Designing a small helical binder for FliS

A binder for this site on FliS, a flagellar protein from Bacillaceae, had to cover a chemically mixed surface. Oily phenylalanine, leucine and isoleucine side chains lay among acidic and basic ones, spread over helices and loops. The problem was to bury the oily parts without stranding a charge or a backbone group that would otherwise bond to water.

The target sequence: MEGYKKYMEDEIMTNHPVENTILMYENCIKRLRVVKKYYQDFKFSQADEELERVEQILAELKMQVNESVDLELAKNLYGLYDYILAELFKIHKLRIIEPIANIEGILKDLIEGFRGAMKNAE

The 93-residue starting binder: MSKEEKIQNDPKADEFFELVTETIKKLLERAEKKGLSKEEKKEIFEELNENLEELFEELLPEFAKSEEKRKKLKKRLENILDKFKKEIEEKAQ

Here is the predicted structure of the unmutated complex.
């Protein structure tokens, strides 16, 4: 069994999970940009709704991690998701926007990584 | 006892208090620029105070192991928050 092919087949068999994962990352980025705008306008209640949505998306992403395919990747994903969740807590409690740029960078790197893997599988 | 036995600082505690101070300064500066009223500034500040106290309590075991140091750090936070509360009250408007 080709390990790379099996990994892609396992992810595809669950309704295009790589494309869904990329869309989930993109959704988080868009919502965090809205949080920044709301914070600049002191619309904290509206921002909290967006933050809660990002937290829900990250929780779903954590549940979707498949350790049996690549344990080292799984550990890295858990670590990045937990880091982002901790930063979201600080964003909410301190009403700061500075961590958002770093979170966006992490999510963009993840998108590029998964897109690169899809391109190579073609 | 009045002596120079100030908090033997954990660098993480010092970083936290610097973050708190800068965060509040930036918030109040933005609120002033946006034209928020004195009452609106007080409401925003009081919510932030509650959040900061909750966050501080969660981080406090990492900052200090002894109860005496924890009390000193709690007082330091209170002093920072009181300073900014007075600044809001002293503004005309």
């Amino acid at each position: 069994m080709e390990g790379y092919k099996k990994y892609m087949e396992d992810e595809i068999m669950t309704n295009h999970p790589v494309e869904n994962t990329i869309l989930m990352y993109e959704n988080c980025i868009k919502r965090l940009r809205v949080v920044k705008k709301y914070y600049q306008d002191f619309k904290f209640s509206q921002a909290d709704e967006e933050l809660e949505r990002v937290e829900q998306i990250l929780a779903e992403l954590k549940m979707q991690v498949n350790e049996s395919v690549d344990l080292e990747l799984a550990k890295n994903l858990y670590g990045l998701y937990d880091y982002i969740l901790a930063e979201l807590f600080k964003i909410h409690k301190l009403r700061i926007i500075e961590p958002i740029a770093n979170i966006e960078g992490i999510l963009k790197d993840l998108i590029e990584g998964f897109r690169g893997a899809m391109k190579n599988a073609e | 006892m009045s002596k120079e036995e100030k908090i033997q600082n954990d660098p993480k505690a010092d970083e936290f208090f610097e973050l708190v101070t800068e965060t509040i300064k930036k918030l109040l500066e933005r609120a002033e620029k946006k034209g928020l009223s004195k009452e609106e500034k007080k409401e925003i500040f009081e919510e932030l105070n509650e959040n900061l106290e909750e966050l501080f309590e969660e981080l406090l075991p990492e900052f200090a192991k002894s109860e005496e140091k924890r009390k000193k750090l709690k007082k330091r936070l209170e002093n920072i928050l009181d300073k900014f509360k007075k600044e809001i009250e002293e503004k005309a408007q």

All structures and outcomes here were computed, with no affinity measurements behind them. The binder met FliS through its second and third helices and the loop between them. Every mutation was in the binder and was made on the working design, the best sequence up to that point.

The first variant, N51Y, replaced a third-helix asparagine that hydrogen-bonded to the backbone of target K93. The calculation disfavored it. Tyrosine bonded to target R95 instead, while the binder's salt bridges to R95 and K93 disappeared, which may have cost more than the ring supplied.

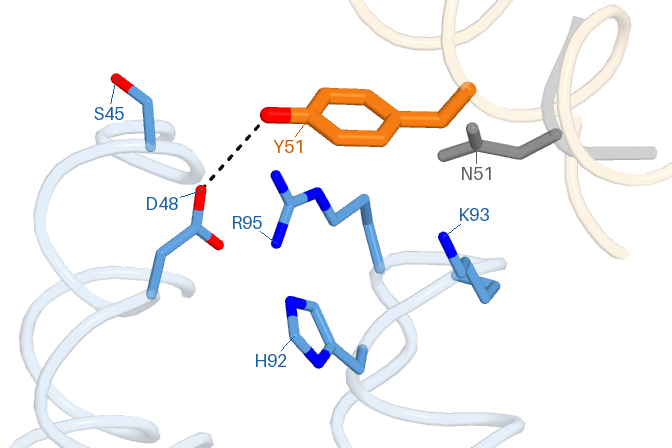
N51Y near target K93 and R95, with the old side chain gray, the new one orange and target residues blue. The close-ups each come from a single predicted structure, whose polar contacts are dashed; a bond that most other predictions lack is treated as absent in the text.

R30I+L52I+E58Y changed an arginine that bonded to the target's Y39 backbone and lay against F42, along with residues touching target L94 and F89, respectively. This variant underperformed in silico. I30 kept the F42 contact but could not hydrogen-bond, I52 only grazed L94, and Y58 stayed on F89. Either weakened contact could have contributed.

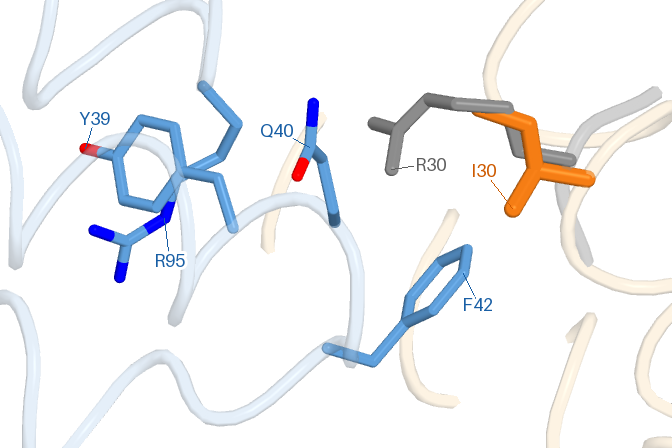
R30I beside target Y39, Q40 and F42.

In L19M+T23Y+L27H+L55A, the original L19, T23 and L55 all touched target L94, while L27 rested on target F42. The set was predicted to be helpful and became the working design. M19 reached target K90 and I96, Y23 covered I96 and E98, and A55 met F89 and K93. H27 lay against target F44 and I97 and bonded to the R95 backbone. A ring that both packs and hydrogen-bonds plausibly suited that spot, though no mutation could be credited alone.

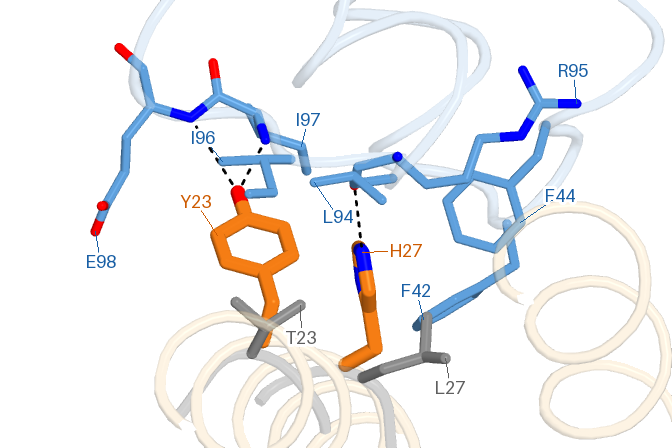
T23Y and L27H among target F42, F44 and residues L94 to E98.

R30Y replaced the second-helix arginine, which now bonded to the backbones of both Y39 and Q40 on the target. The predicted loss was large, and no reliable bound arrangement emerged. A rigid ring probably could not reproduce arginine's reach and multiple hydrogen-bond donors.

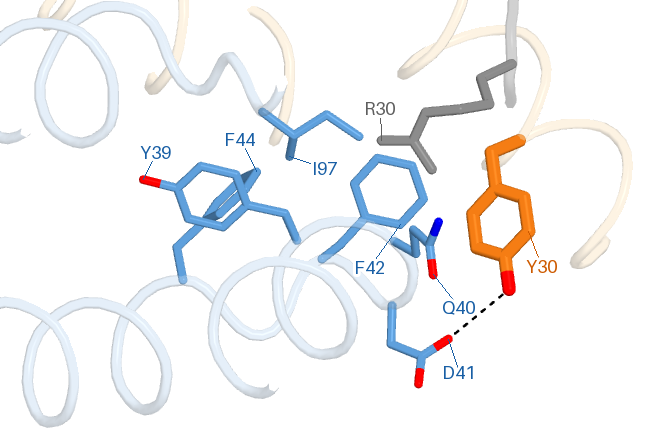
R30Y near target Y39, Q40 and F42.

Y23I+A31I+E58A altered contacts with target I96 and E98, with F42, and with K93, respectively. It was expected to be a much weaker binder. I23 retained only I96, I31 stayed on F42, and A58 could not form the K93 salt bridge. Binder F16 and M19 also lost contacts, so the damage was hard to assign.

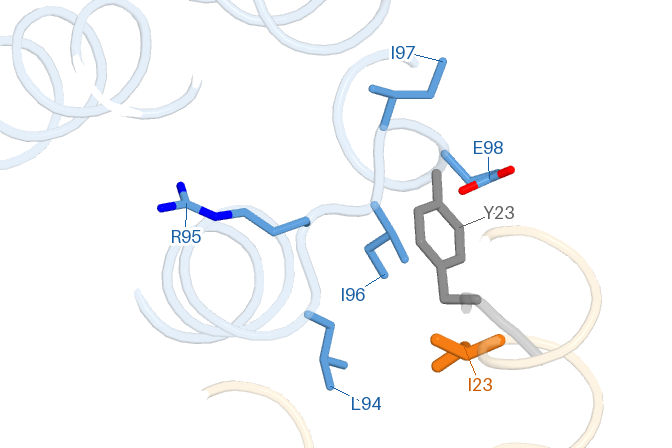
Y23I beside target I96 and E98.

L48I rearranged a third-helix side chain that nestled against target F44 and R95. The calculation strongly disfavored it. Isoleucine kept F44 but lost R95, and binder E47 and E58 lost polar contacts. Branching closer to the backbone may have spoiled a snug fit.

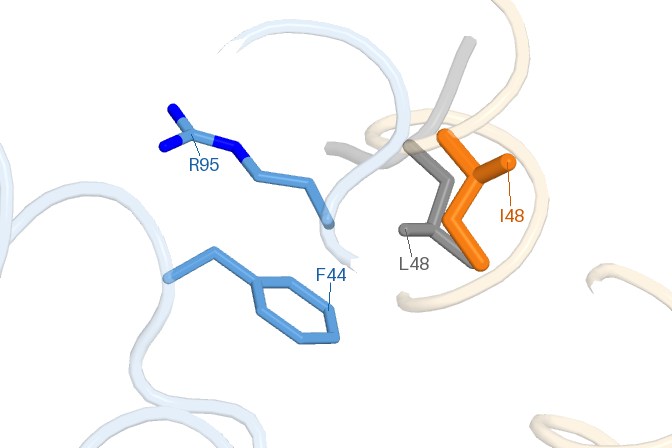
L48I with target F44 and R95.

H27W+K34Y+I44Y put large aromatics in place of the histidine bonded to target R95, a lysine bonded to target Q40 and D41, and an isoleucine on target F42. It underperformed badly in silico, with no convincing model of the complex. Crowding or removal of the lysine's charge could have been responsible.

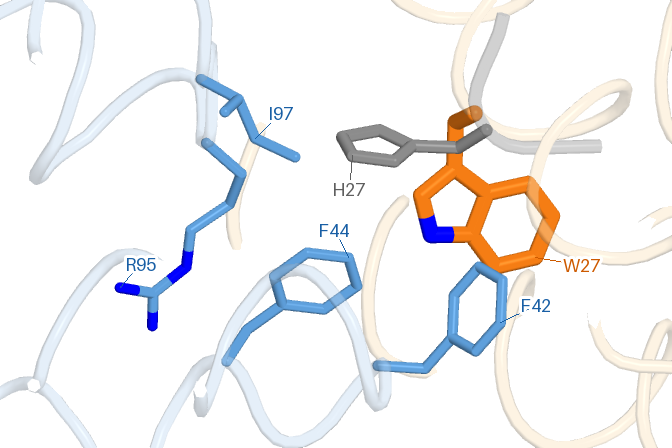
H27W near target F42, F44, R95 and I97.

R30K kept the positive charge at the position that bonded to the target's Y39 and Q40 backbones. It was predicted to be very harmful and gave no dependable pose. Charge alone seemed insufficient: arginine's flat guanidinium can bridge neighboring carbonyls more readily than lysine's single amino group.

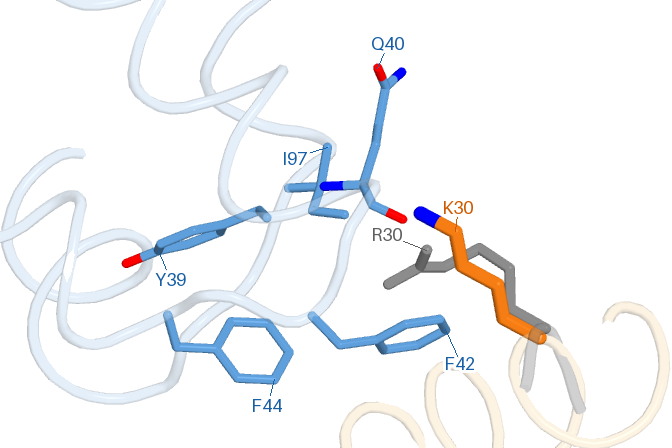
R30K beside target Y39, Q40 and F42.

Y23T+E47K+N51Y replaced the tyrosine on target I96 and E98, a glutamate touching target F44 and bonded to S45, and an asparagine that now only brushed the target. The combination outperformed the working design in silico and took its place. T23 touched I96, K47 lay on F44, and Y51 covered F44 and R95, although binder R30 lost its backbone bonds in this model. N51Y had been disfavored earlier, so either its surroundings mattered or the other mutations outweighed it.

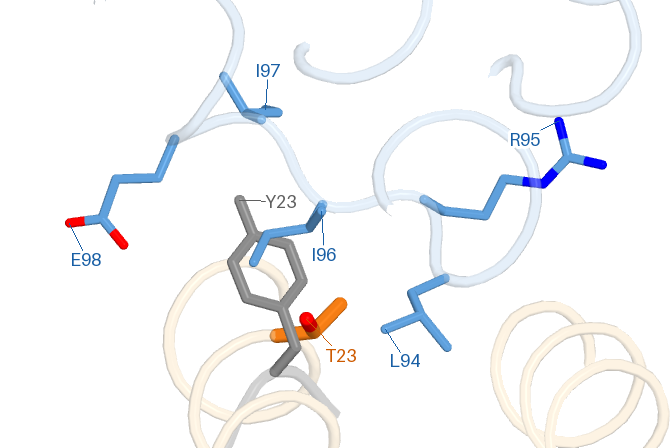
Y23T alongside target residues L94 to E98.

A31I, now alone, enlarged a second-helix alanine facing target F42. A large predicted loss followed. Isoleucine still touched F42, but binder H27 lost target I97 and binder R30 lost target Q40. The extra bulk probably nudged the helix out of position.

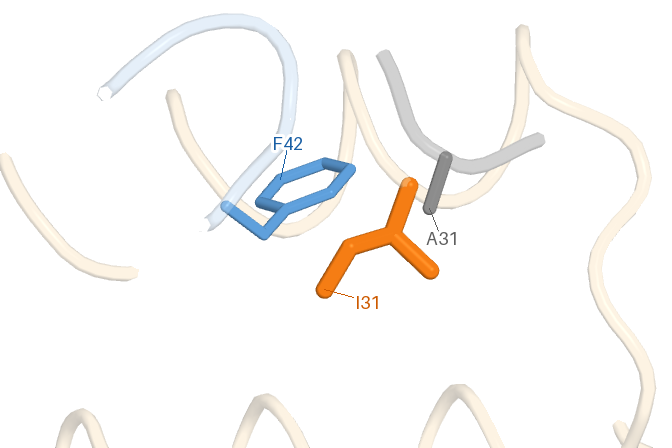
A31I facing target F42.

H27Y exchanged the ring that contacted target Y39, F44 and I97 and bonded to the R95 backbone. The swap was predicted to be harmless but no improvement, so histidine stayed. Tyrosine preserved those interactions and added packing on target F42 and R95. Apparently either polar ring could do the job.

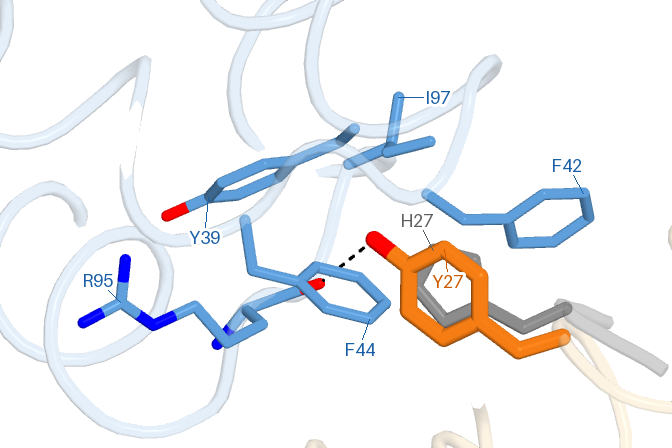
H27Y among target Y39, F42, F44, R95 and I97.

M19W+K26H+L52M changed the methionine on target K90 and L94, a lysine just within reach of target E98, and a leucine on L94. The calculation came out heavily against it. W19 kept only L94, and neither H26 nor M52 held a consistent contact, suggesting that the interface had loosened.

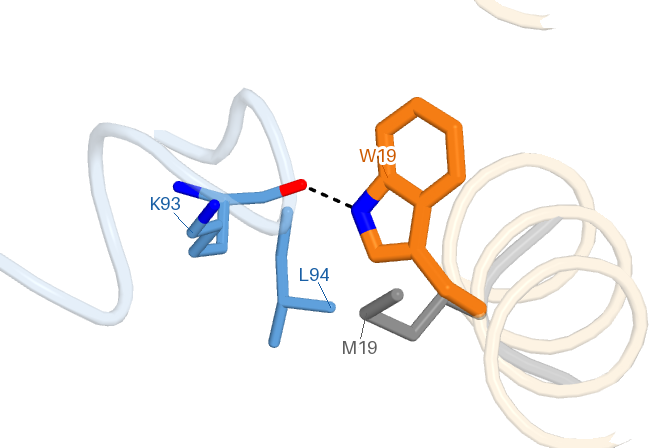
M19W near target K93 and L94.

Y51D put a small acid in place of the ring lying on target F44 and R95. This was a predicted gain, and it became the working design. D51 formed a salt bridge with R95, and binder T23 now bonded to the target's L94 and R95 backbones. Pairing the arginine's charge was probably worth more than covering it with a ring.

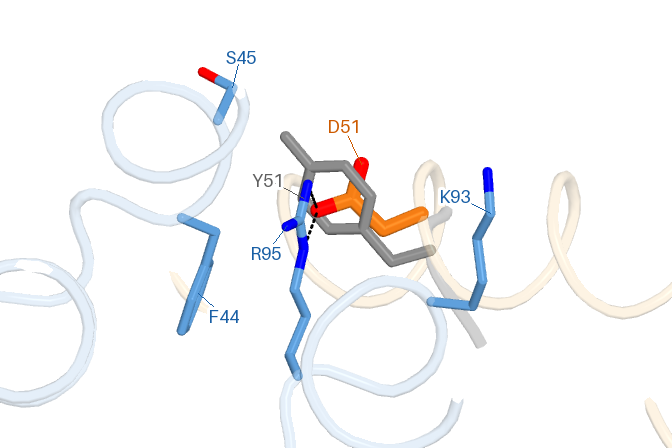
Y51D beside target F44 and R95.

F16D+R30Q+A31W+L52W replaced F16 and L52, both on target L94, along with R30, again bonded to the target's Y39 and Q40 backbones, and A31, on target F42. The variant was expected to bind far more weakly and could not be placed reliably. Losing arginine and enlarging position 31 had each been costly alone, so both were plausible causes.

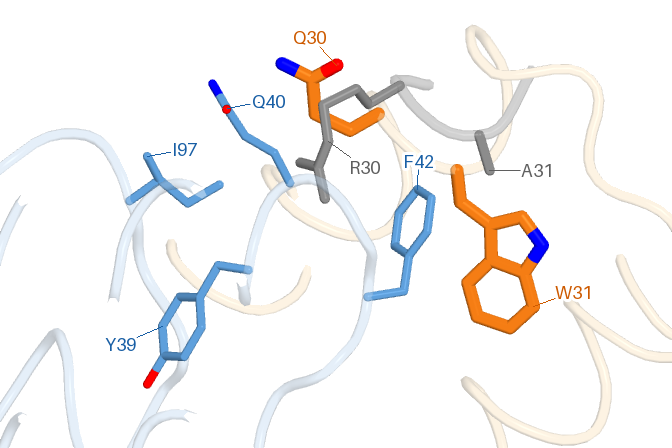
R30Q and A31W near target Y39, Q40 and F42.

T23I+A31Y+K34E changed the threonine bonded to the target's L94 and R95 backbones, the alanine on target F42, and the lysine paired with target D41. It fell far behind in silico. I23 packed on L94 and I96 without those bonds, Y31 remained on F42, and E34 touched F42 with no salt bridge. Trading polar bonds for packing may have hurt, as may the bulk at 31.

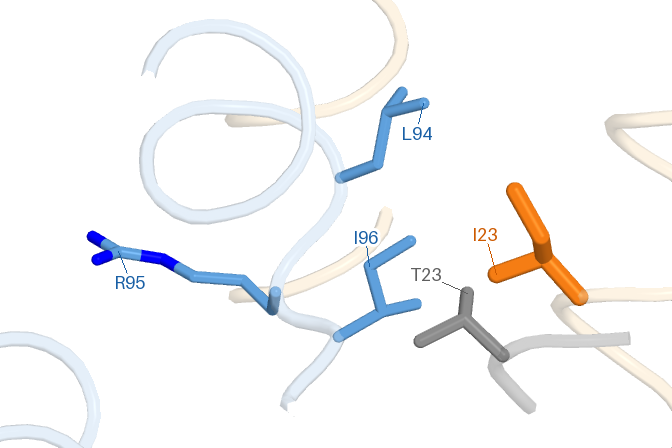
T23I with target L94, R95 and I96.

H27Y+A31L+K34Y+L48Y involved the histidine and leucine that both met target F44 and R95, plus the residues facing target F42 and D41. The set was predicted to be severely harmful, leaving no trustworthy pose. Since H27Y had been tolerated alone, the other substitutions were likelier culprits.

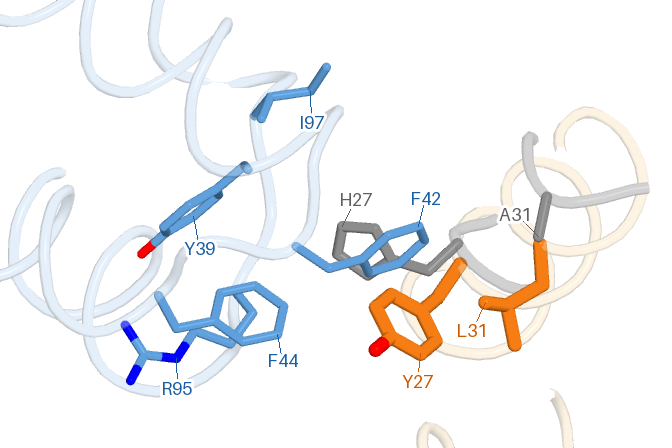
H27Y and A31L near target Y39, F42, F44 and R95.

K26H replaced a second-helix lysine that now formed a salt bridge with target E98. It was expected to be a weaker binder. Histidine only skimmed I97 and E98, and binder K47 lost its contacts with target F42 and F44. Being shorter and mostly uncharged, histidine was probably a poor partner for the glutamate.

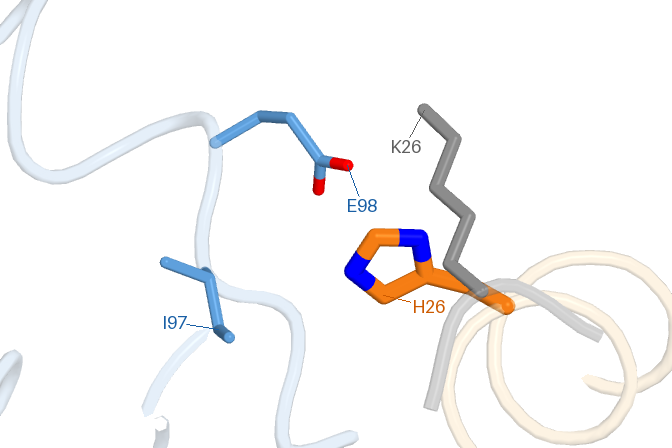
K26H next to target I97 and E98.

The best design overall was the one produced by Y51D. It carried L19M+L27H+E47K+N51D+L55A relative to the start, with threonine restored at 23, and it was strongly favored over the starting binder, with a confidently predicted interface.

Its sequence: MSKEEKIQNDPKADEFFEMVTETIKKHLERAEKKGLSKEEKKEIFEKLNEDLEEAFEELLPEFAKSEEKRKKLKKRLENILDKFKKEIEEKAQ

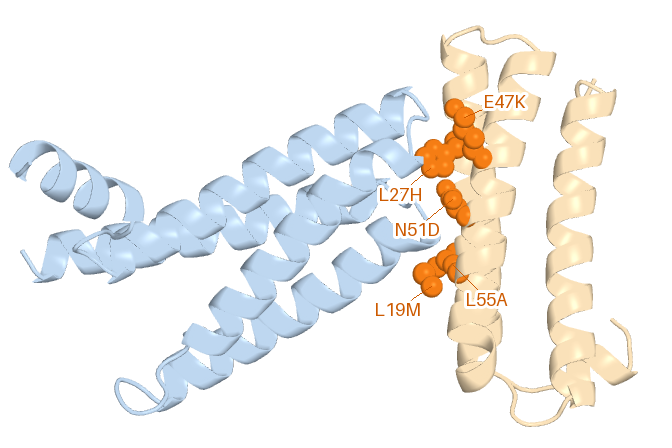
The final complex, with the target pale blue, the binder pale orange and side chains that differ from the start shown as orange spheres.

On this target, the predictions favored closely fitted packing edged with specific polar bonds. Binder F16, M19 and L52 covered target L94, while A31, L36 and I44 surrounded target F42. Position 31 did best as a small alanine, and position 48 as leucine against target F44 and R95. Position 27 accepted histidine or tyrosine, rings able to pack while bonding to the R95 backbone.

Among the polar positions, the calculations favored arginine at 30 for the target's Y39 and Q40 backbones, aspartate at 51 for target R95, and lysine at 26 for target E98. Binder T23 bonded to the target's backbone, and K34 and E58 paired with target D41 and K93, though these were never changed alone. The changes to avoid, by these predictions, were replacing R30 even with lysine, enlarging A31, swapping L48 for isoleucine, and giving up salt bridges for extra bulk.